The target was the PTS transporter subunit EIIB of Klebsiella pneumoniae.

Target sequence: MNYNEIAEKIIHEVGGAKNIDNVYNCMTRLRFELKNESLANDEKIKSISGVTGIVRQGGAVSINHW

Starting antibody Fv, with heavy (HC) and light (LC) chains each numbered sequentially: VH: EVQLVESGGGLVQPGGSLRLSCAASGFTLSSYLMHWVRQAPGKGLEWVASIAAAGGQTYYADSVKGRFTISADTSKNTAYLQMNSLRAEDTAVYYCARLKSSGMFVGNTILAYWGQGTLVTVSS VL: DIQMTQSPSSLSASVGDRVTITCRASQSDYVNLAWYQQKPGKAPKLLIYSDDRLQSGVPSRFSGSRSGTDFTLTISSLQPEDFATYYCQQSHYISAWVTFGQGTKVEIK

Predicted complex (target, then binder):
């Protein structure tokens, strides 16, 4: 598993670095606080290898991974 | 209240060694990336090293690789910087710093909390 | 390896002036930027994170912006307590590189 390649894909599909206010992890989940949540494409994110799910809650986009 | 207190600075001869400590309070060290940043007298800020305290993953600037070792003791809530083979250009105030948010994601460095610094002088 | 160019290296301004400080990164795609204030003998203080977000407790006269690889800190109306050196700092989401700009010393006339 190439973490850099997966990270690049996730950053791209949440709208790029310019769209990120904060990112942190909680257990197996990356939680993104985004400037514009509509730039995150759920179907494209779910198609990334190693992503097991996506949850939108509390003004943040959470991406489950491997 | 989040606090970081550096200690262990002092005068050392070139080629010598020194160990810096960063005692943390008000948060659990194992939940955060911790960083060392230095500032030579009259100069700007330079990142030195980072550690993900829980997993032990470490990162170093090229200028200190092979000479400095960052570590953490989560039972003492303290991070350390072991400095070996010291050179005159290592003379600086050394700060420890913590991220704004918890986590081990190294690509998101927002240094919201800083200690007051400890001075290291490397001189004959 | 990401290069940061901060300008100007120093400036003098009067209370009430609008002050602008710029950092240019060698790339922008996976970079965000923070701004710090440092007064003599003190640790740096975070002002702006994620290009344009104001840190809690920082006066609203401070603002940040991004245009491509150019990042700007603006002080809309300079106050006497704003005498300090300002640093930009990039972080890269893919590599663990952290780079500071060289600093801008702001002197109040």
């Amino acid at each position: 598993m190439n973490y850099n390649e997966i990270a690049e894909k996730i950053i791209h599909e949440v709208g790029g670095a310019k769209n990120i206010d904060n990112v942190y992890n909680c257990m197996t989940r990356l939680r993104f606080e985004l400037k514009n949540e509509s730039l995150a494409n759920d179907e494209k994110i779910k198609s990334i290898s190693g992503v097991t799910g996506i949850v939108r809650q509390g003004g943040a986009v959470s991406i489950n991974h491997w | 209240e989040v606090q970081l207190v550096e200690s262990g600075g002092g005068l050392v001869q070139p080629g010598g060694s020194l160990r810096l400590s960063c005692a943390a309070s008000g948060f659990t060290l194992s939940s955060y990336l911790m960083h060392w940043v230095r500032q030579a007298p009259g100069k700007g800020l330079e990142w030195v090293a980072s550690i993900a305290a829980a997993g032990g993953q470490t990162y170093y600037a090229d200028s200190v690789k092979g000479r400095f070792t960052i570590s953490a003791d989560t039972s003492k809530n303290t991070a350390y910087l072991q400095m070996n083979s010291l050179r005159a250009e290592d003379t600086a105030v050394y700060y420890c710093a913590r991220l704004k948010s918890s986590g081990m994601f190294v690509g998101n460095t927002i240094l919201a909390y800083w200690g007051q610094g400890t001075l290291v002088t490397v001189s004959s | 390896d990401i290069q940061m160019t901060q300008s100007p290296s120093s400036l003098s301004a009067s209370v009430g002036d609008r002050v602008t400080i710029t950092c240019r990164a060698s790339q922008s795609d996976y970079v965000n930027l923070a701004w710090y204030q440092q007064k003599p003998g003190k640790a740096p203080k975070l002002l702006i994170y994620s290009d344009d977000r104001l840190q809690s407790g920082v006066p609203s006269r401070f603002s940040g912006s991004r245009s491509g690889t150019d990042f700007t800190l603006t002080i809309s109306s300079l106050q006497p307590e704003d005498f300090a050196t300002y640093y930009c700092q990039q972080s890269h989401y893919i590599s663990a590189w952290v780079t500071f700009g060289q600093g801008t010393k702001v002197e109040i006339k």

Nothing was measured at the bench, so every structure and every change in binding described here is a computed prediction.

## Design 1: HC I110V

HC Ile110, in CDR-H3, only grazed target Asp21 and Asn22. Shortening it to valine lowered predicted affinity, and the starting design remained the current lead. The variant could not be placed reliably on the target, and such faint contacts do not explain the loss.

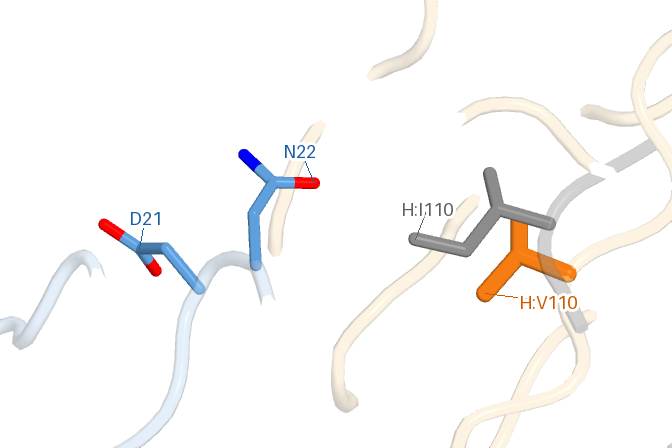
HC I110V beside target Asp21 and Asn22, with the old side chain gray, the new one orange and target residues blue. Here and below, any dashes link polar atoms that lie close in one sampled model; a bond that most other predictions lack is treated as absent in the text.

## Design 2: LC Y93F and I94L

In CDR-L3, LC Tyr93 lay against target Ile11, Ala17, Ile20 and Val23, while LC Ile94 touched target Asn4, Ala7 and Glu8. Changing them to phenylalanine and leucine gave a predicted gain, and this became the current lead.

LC Phe93 kept the same partners, LC Leu94 kept target Ala7 and Glu8, and LC Asn32 gained a hydrogen bond to the backbone of target Ile20. A ring without a hydroxyl may suit that nonpolar patch better, but neither mutation was tested alone.

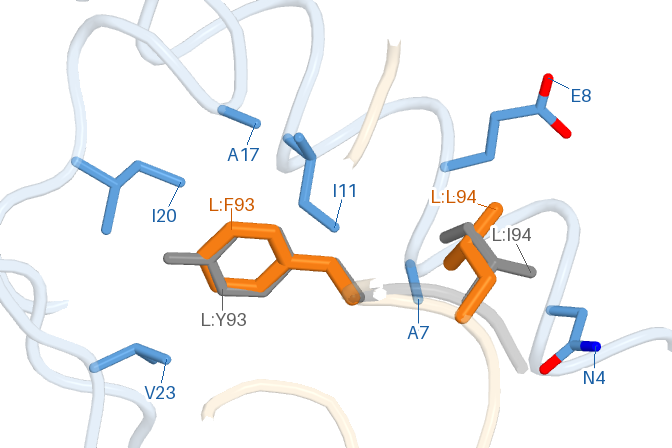
LC Y93F and I94L with target Asn4, Ala7, Glu8, Ile11, Ala17, Ile20 and Val23.

## Design 3: LC D51E

LC Asp51, in CDR-L2, made marginal contact with target Lys18. With glutamate there, predicted affinity fell, and the mutation was dropped. No dependable pose emerged. Since the charge was unchanged, the extra length may have disturbed the loop, though the contacts do not settle this.

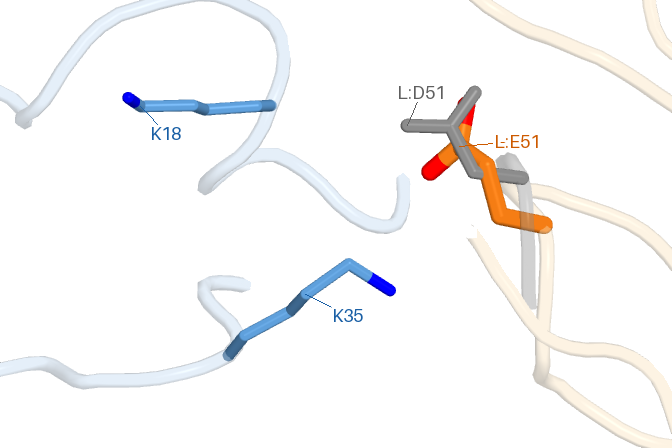
LC D51E with target Lys18 and Lys35.

## Design 4: HC F105K

In the current lead, HC Phe105 of CDR-H3 brushed target Val23 and Asn25. Lysine brought a large predicted loss, so phenylalanine stayed. The binding geometry became uncertain. Those light contacts hardly account for so large an effect, but the ring may support the loop in a way a flexible, charged chain cannot.

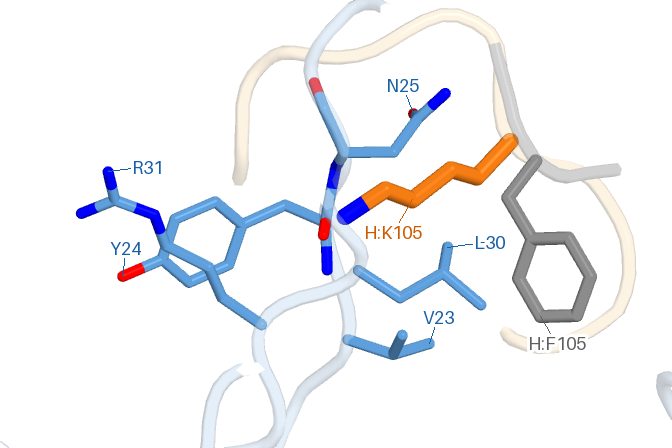
HC F105K laid onto the earlier design's pose, with target Val23, Tyr24, Asn25, Leu30 and Arg31.

## Design 5: LC S50E

LC Ser50, in CDR-L2, sat against target Asp21 and hydrogen-bonded to its backbone, while its own backbone bonded to target Lys35. Predicted affinity was far lower with glutamate, and the current lead stood. There was no trustworthy pose to inspect, but a longer side chain probably crowded this close contact and brought negative charge toward target Asp21.

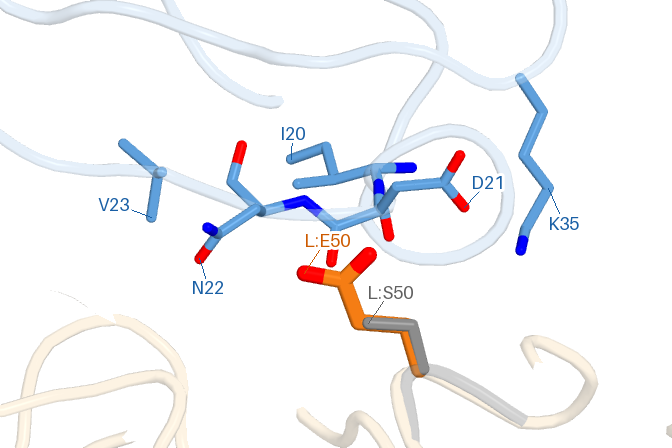
LC S50E laid onto the earlier design's pose, with target Ile20, Asp21, Asn22, Val23 and Lys35.

## Design 6: LC S50D

The shorter acid, aspartate, replaced the same serine beside target Asp21 and Lys35. Predicted affinity again fell steeply, and serine was retained. This complex was also poorly defined. Even aspartate is bigger than serine, and it presumably cannot replace a hydroxyl as a hydrogen-bond donor.

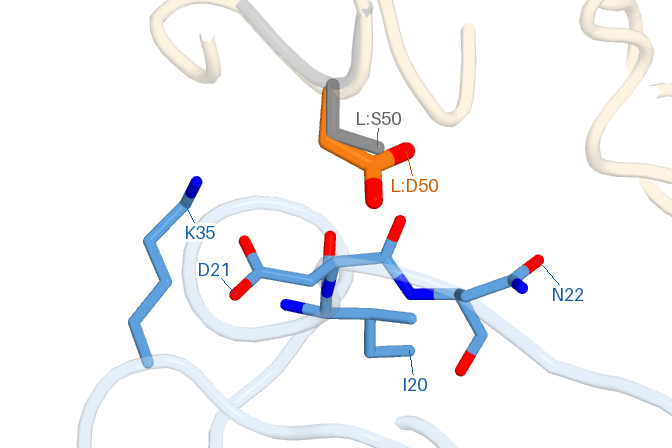
LC S50D laid onto the earlier design's pose, with target Ile20, Asp21, Asn22 and Lys35.

## Design 7: LC R53Y

LC Arg53, also in CDR-L2, rested on target Asp21 and formed a salt bridge with it, despite lying near the positive target Lys35. Tyrosine caused a large predicted loss and was not kept. Its contacts could not be assigned, but a neutral ring cannot form that salt bridge, which likely outweighed any repulsion from the lysine.

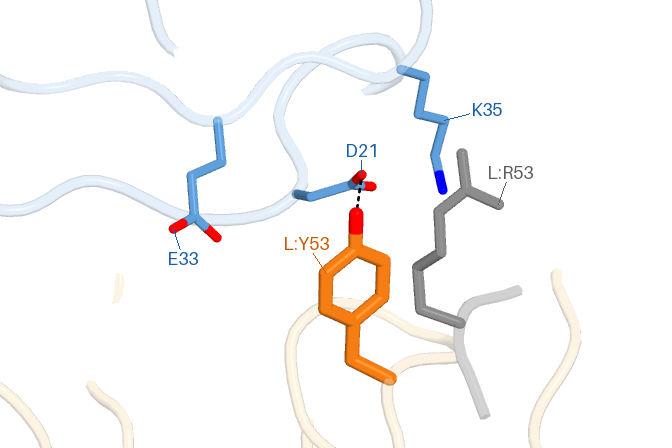
LC R53Y with target Asp21, Glu33 and Lys35.

## Design 8: LC D52L

Neighboring LC Asp52 had the reverse arrangement, a salt bridge to target Lys35 and a like charge nearby in target Asp21. Predicted affinity was lower with leucine, leaving the current lead unchanged. No clear pose resulted. Here too, the ion pair was probably worth more than the repulsion cost.

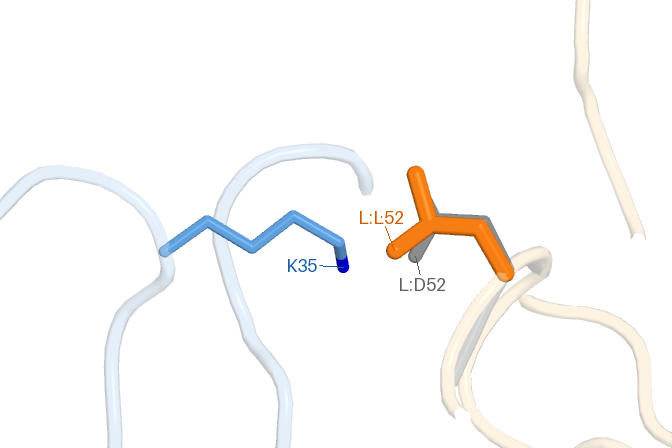
LC D52L with target Lys35.

## Design 9: HC S101N

HC Ser101, in CDR-H3, hydrogen-bonded to target Asn22 and leaned on target Tyr24. With asparagine, predicted affinity rose, and the mutation joined the current lead.

HC Asn101 both bonded to and packed against each of those residues, although HC Asn108 lost its hydrogen bond to the backbone of target Val23. The longer amide seems to engage the polar side chains of this strand more fully.

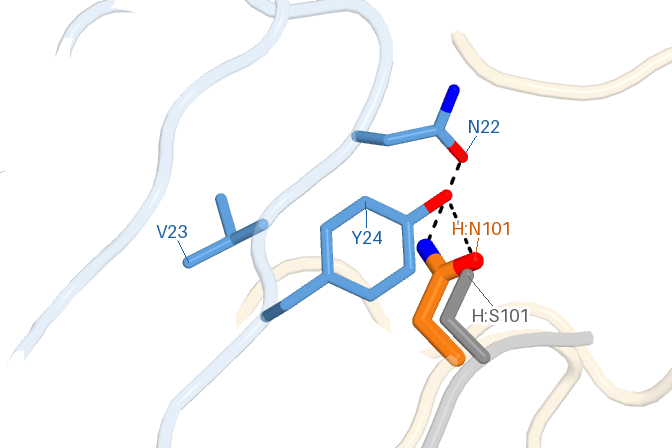
HC S101N with target Asn22, Val23 and Tyr24.

## Design 10: LC Asn32's partner chain, HC N108L

HC Asn108, in CDR-H3, still lay against target Val23. Substituting leucine produced a predicted loss, so asparagine stayed. The leucine touched target Asn22 instead, and LC Asn32 lost its bond to the backbone of target Ile20. A polar amide may fit beside the strand's backbone better than a hydrocarbon of similar size.

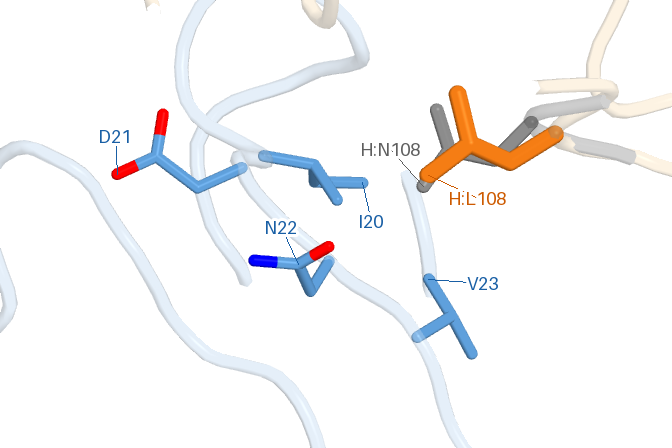
HC N108L with target Ile20, Asp21, Asn22 and Val23.

## Design 11: HC N101Y and M104L

Within CDR-H3, HC Asn101 engaged target Asn22 and Tyr24, and the backbone of HC Met104 bonded to target Asn25. When they became tyrosine and leucine, predicted affinity fell sharply, and neither was carried forward. The variant had no convincing placement. Tyrosine may be too bulky for the asparagine's site, but its effect cannot be separated from the leucine's.

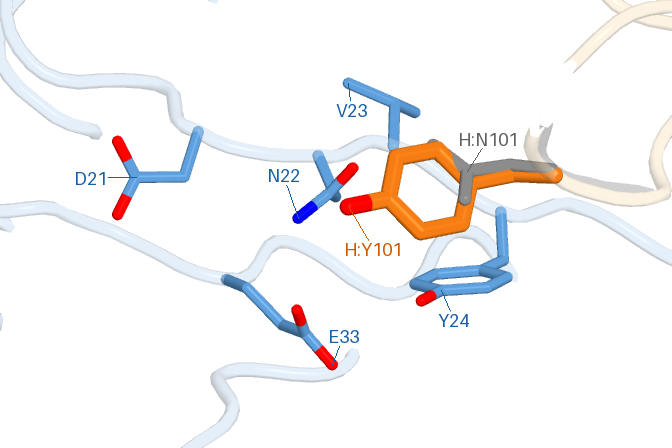
HC N101Y laid onto the earlier design's pose, with target Asp21, Asn22, Val23, Tyr24 and Glu33.

## Design 12: LC R53D

This mutation reversed the charge of LC Arg53, the salt-bridge partner of target Asp21. The predicted loss was large, and arginine remained. The new contacts were uncertain. As with tyrosine, the missing salt bridge is the likely cause, perhaps compounded by one acid facing another.

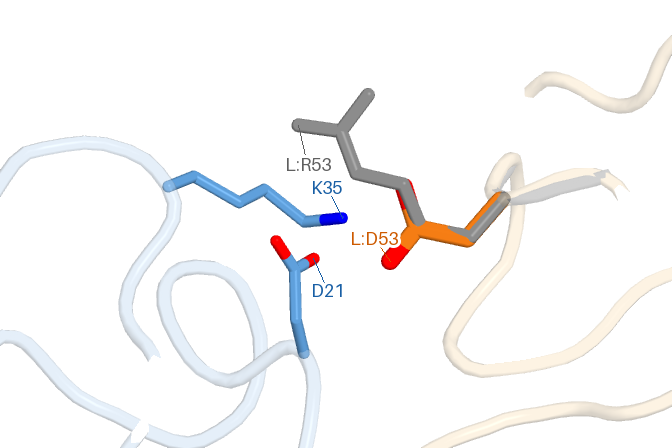
LC R53D laid onto the earlier design's pose, with target Asp21 and Lys35.

## Design 13: LC F93K

LC Phe93 covered target Ile11, Ala17 and Ile20 in the current lead. Lysine lowered predicted affinity and was discarded.

The pose shifted, with LC Lys93 bonding to the backbone of target Asp21. HC Gln57 and Tyr59 gained hydrogen bonds to target Asn2 and Asn4, respectively. HC Asn101 picked up target Asn25 but lost its contacts with target Asn22 and its packing against target Tyr24. The new polar contacts apparently did not repay the loss of hydrophobic packing.

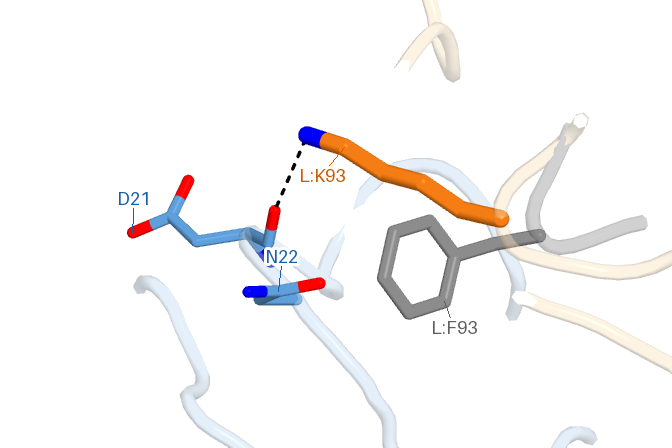
LC F93K with target Asp21 and Asn22, the old binder laid onto the new pose.

## Design 14: LC S50Y

Tyrosine replaced LC Ser50 at its contact with target Asp21 and Lys35. Predicted affinity was much lower, and the current lead was unchanged. The binder could not be positioned with confidence. Since a neutral ring and both acids all cost heavily, limited room is the simplest shared explanation.

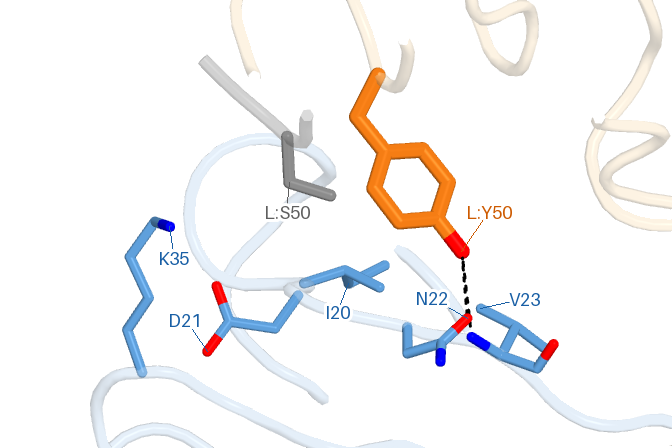
LC S50Y with target Ile20, Asp21, Asn22, Val23 and Lys35.

## Design 15: HC I110F

HC Ile110, still just within reach of target Asp21 and Asn22, was enlarged to phenylalanine. The result was a predicted loss, and isoleucine stayed. The ring only skimmed target Asp21, and the bond from LC Asn32 to the backbone of target Ile20 disappeared. With valine also disfavored, isoleucine's shape may matter for supporting the loop.

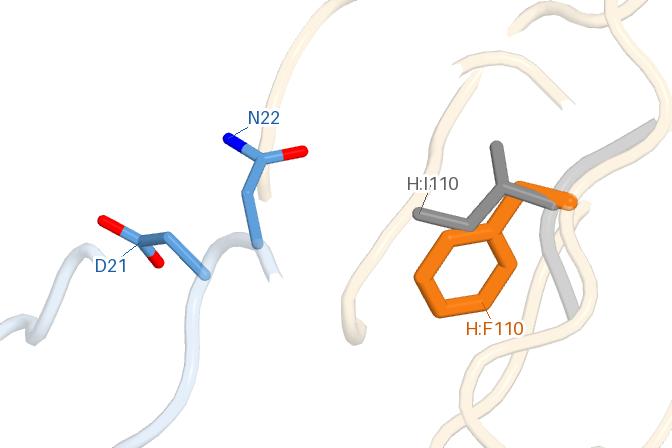
HC I110F with target Asp21 and Asn22.

## Design 16: LC D29E

LC Asp29, in CDR-L1, had no persistent contact with the target. Lengthening it to glutamate gave a large predicted gain, making this the current lead.

LC Glu29 lay against target His12 and hydrogen-bonded to it, and its backbone bonded to that of target Ala17. LC Tyr30 gained a bond to the backbone of target Glu8, while LC Asn32 lost its bond to target Ile20. The extra methylene probably let the carboxylate reach the histidine and settled the loop against the helices.

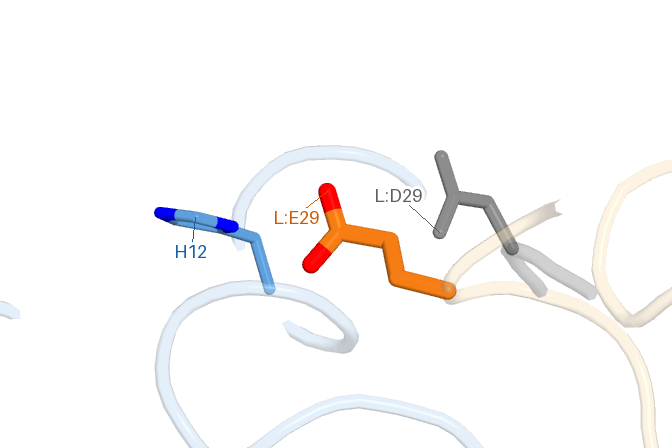
LC D29E with target His12.

## The resulting Fv

Design 16 was the best overall, carrying HC S101N and LC D29E, Y93F and I94L. Its predicted affinity was far higher than the starting design's, though confidence in its modelled interface was only moderate.

Final sequence: VH: EVQLVESGGGLVQPGGSLRLSCAASGFTLSSYLMHWVRQAPGKGLEWVASIAAAGGQTYYADSVKGRFTISADTSKNTAYLQMNSLRAEDTAVYYCARLKNSGMFVGNTILAYWGQGTLVTVSS VL: DIQMTQSPSSLSASVGDRVTITCRASQSEYVNLAWYQQKPGKAPKLLIYSDDRLQSGVPSRFSGSRSGTDFTLTISSLQPEDFATYYCQQSHFLSAWVTFGQGTKVEIK

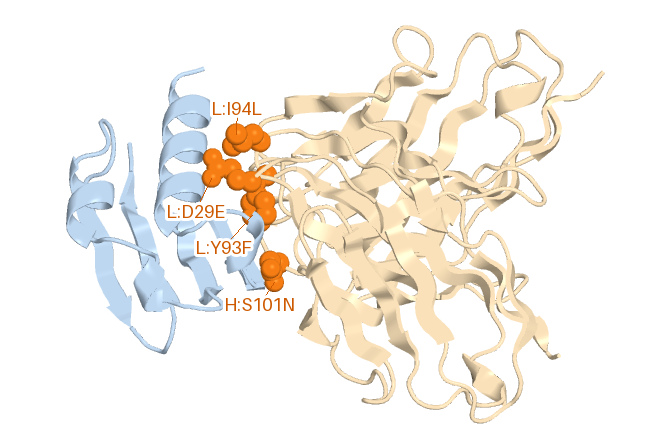
The whole final complex, with the target pale blue, the binder pale orange and side chains that differ from the start as orange spheres.

## What the predictions favor

On the target's helices, the predictions favor nonpolar packing, with LC Phe93 over target Ile11 and Ala17 and extending to Ile20 and Val23. LC Leu94, introduced with it, lies against target Ala7 and Glu8. At LC 29 they favor glutamate, long enough to reach target His12.

Around target Asp21 and Lys35, they favor a small serine at LC 50, an acid at LC 52 and arginine at LC 53. Along the target strand from Asn22 to Asn25, they favor amides at HC 101 and 108, with phenylalanine at HC 105 and isoleucine at HC 110.

The changes to avoid are added bulk at LC 50 or 51, removal of either salt bridge, leucine at HC 108, and lysine in place of the rings at LC 93 or HC 105.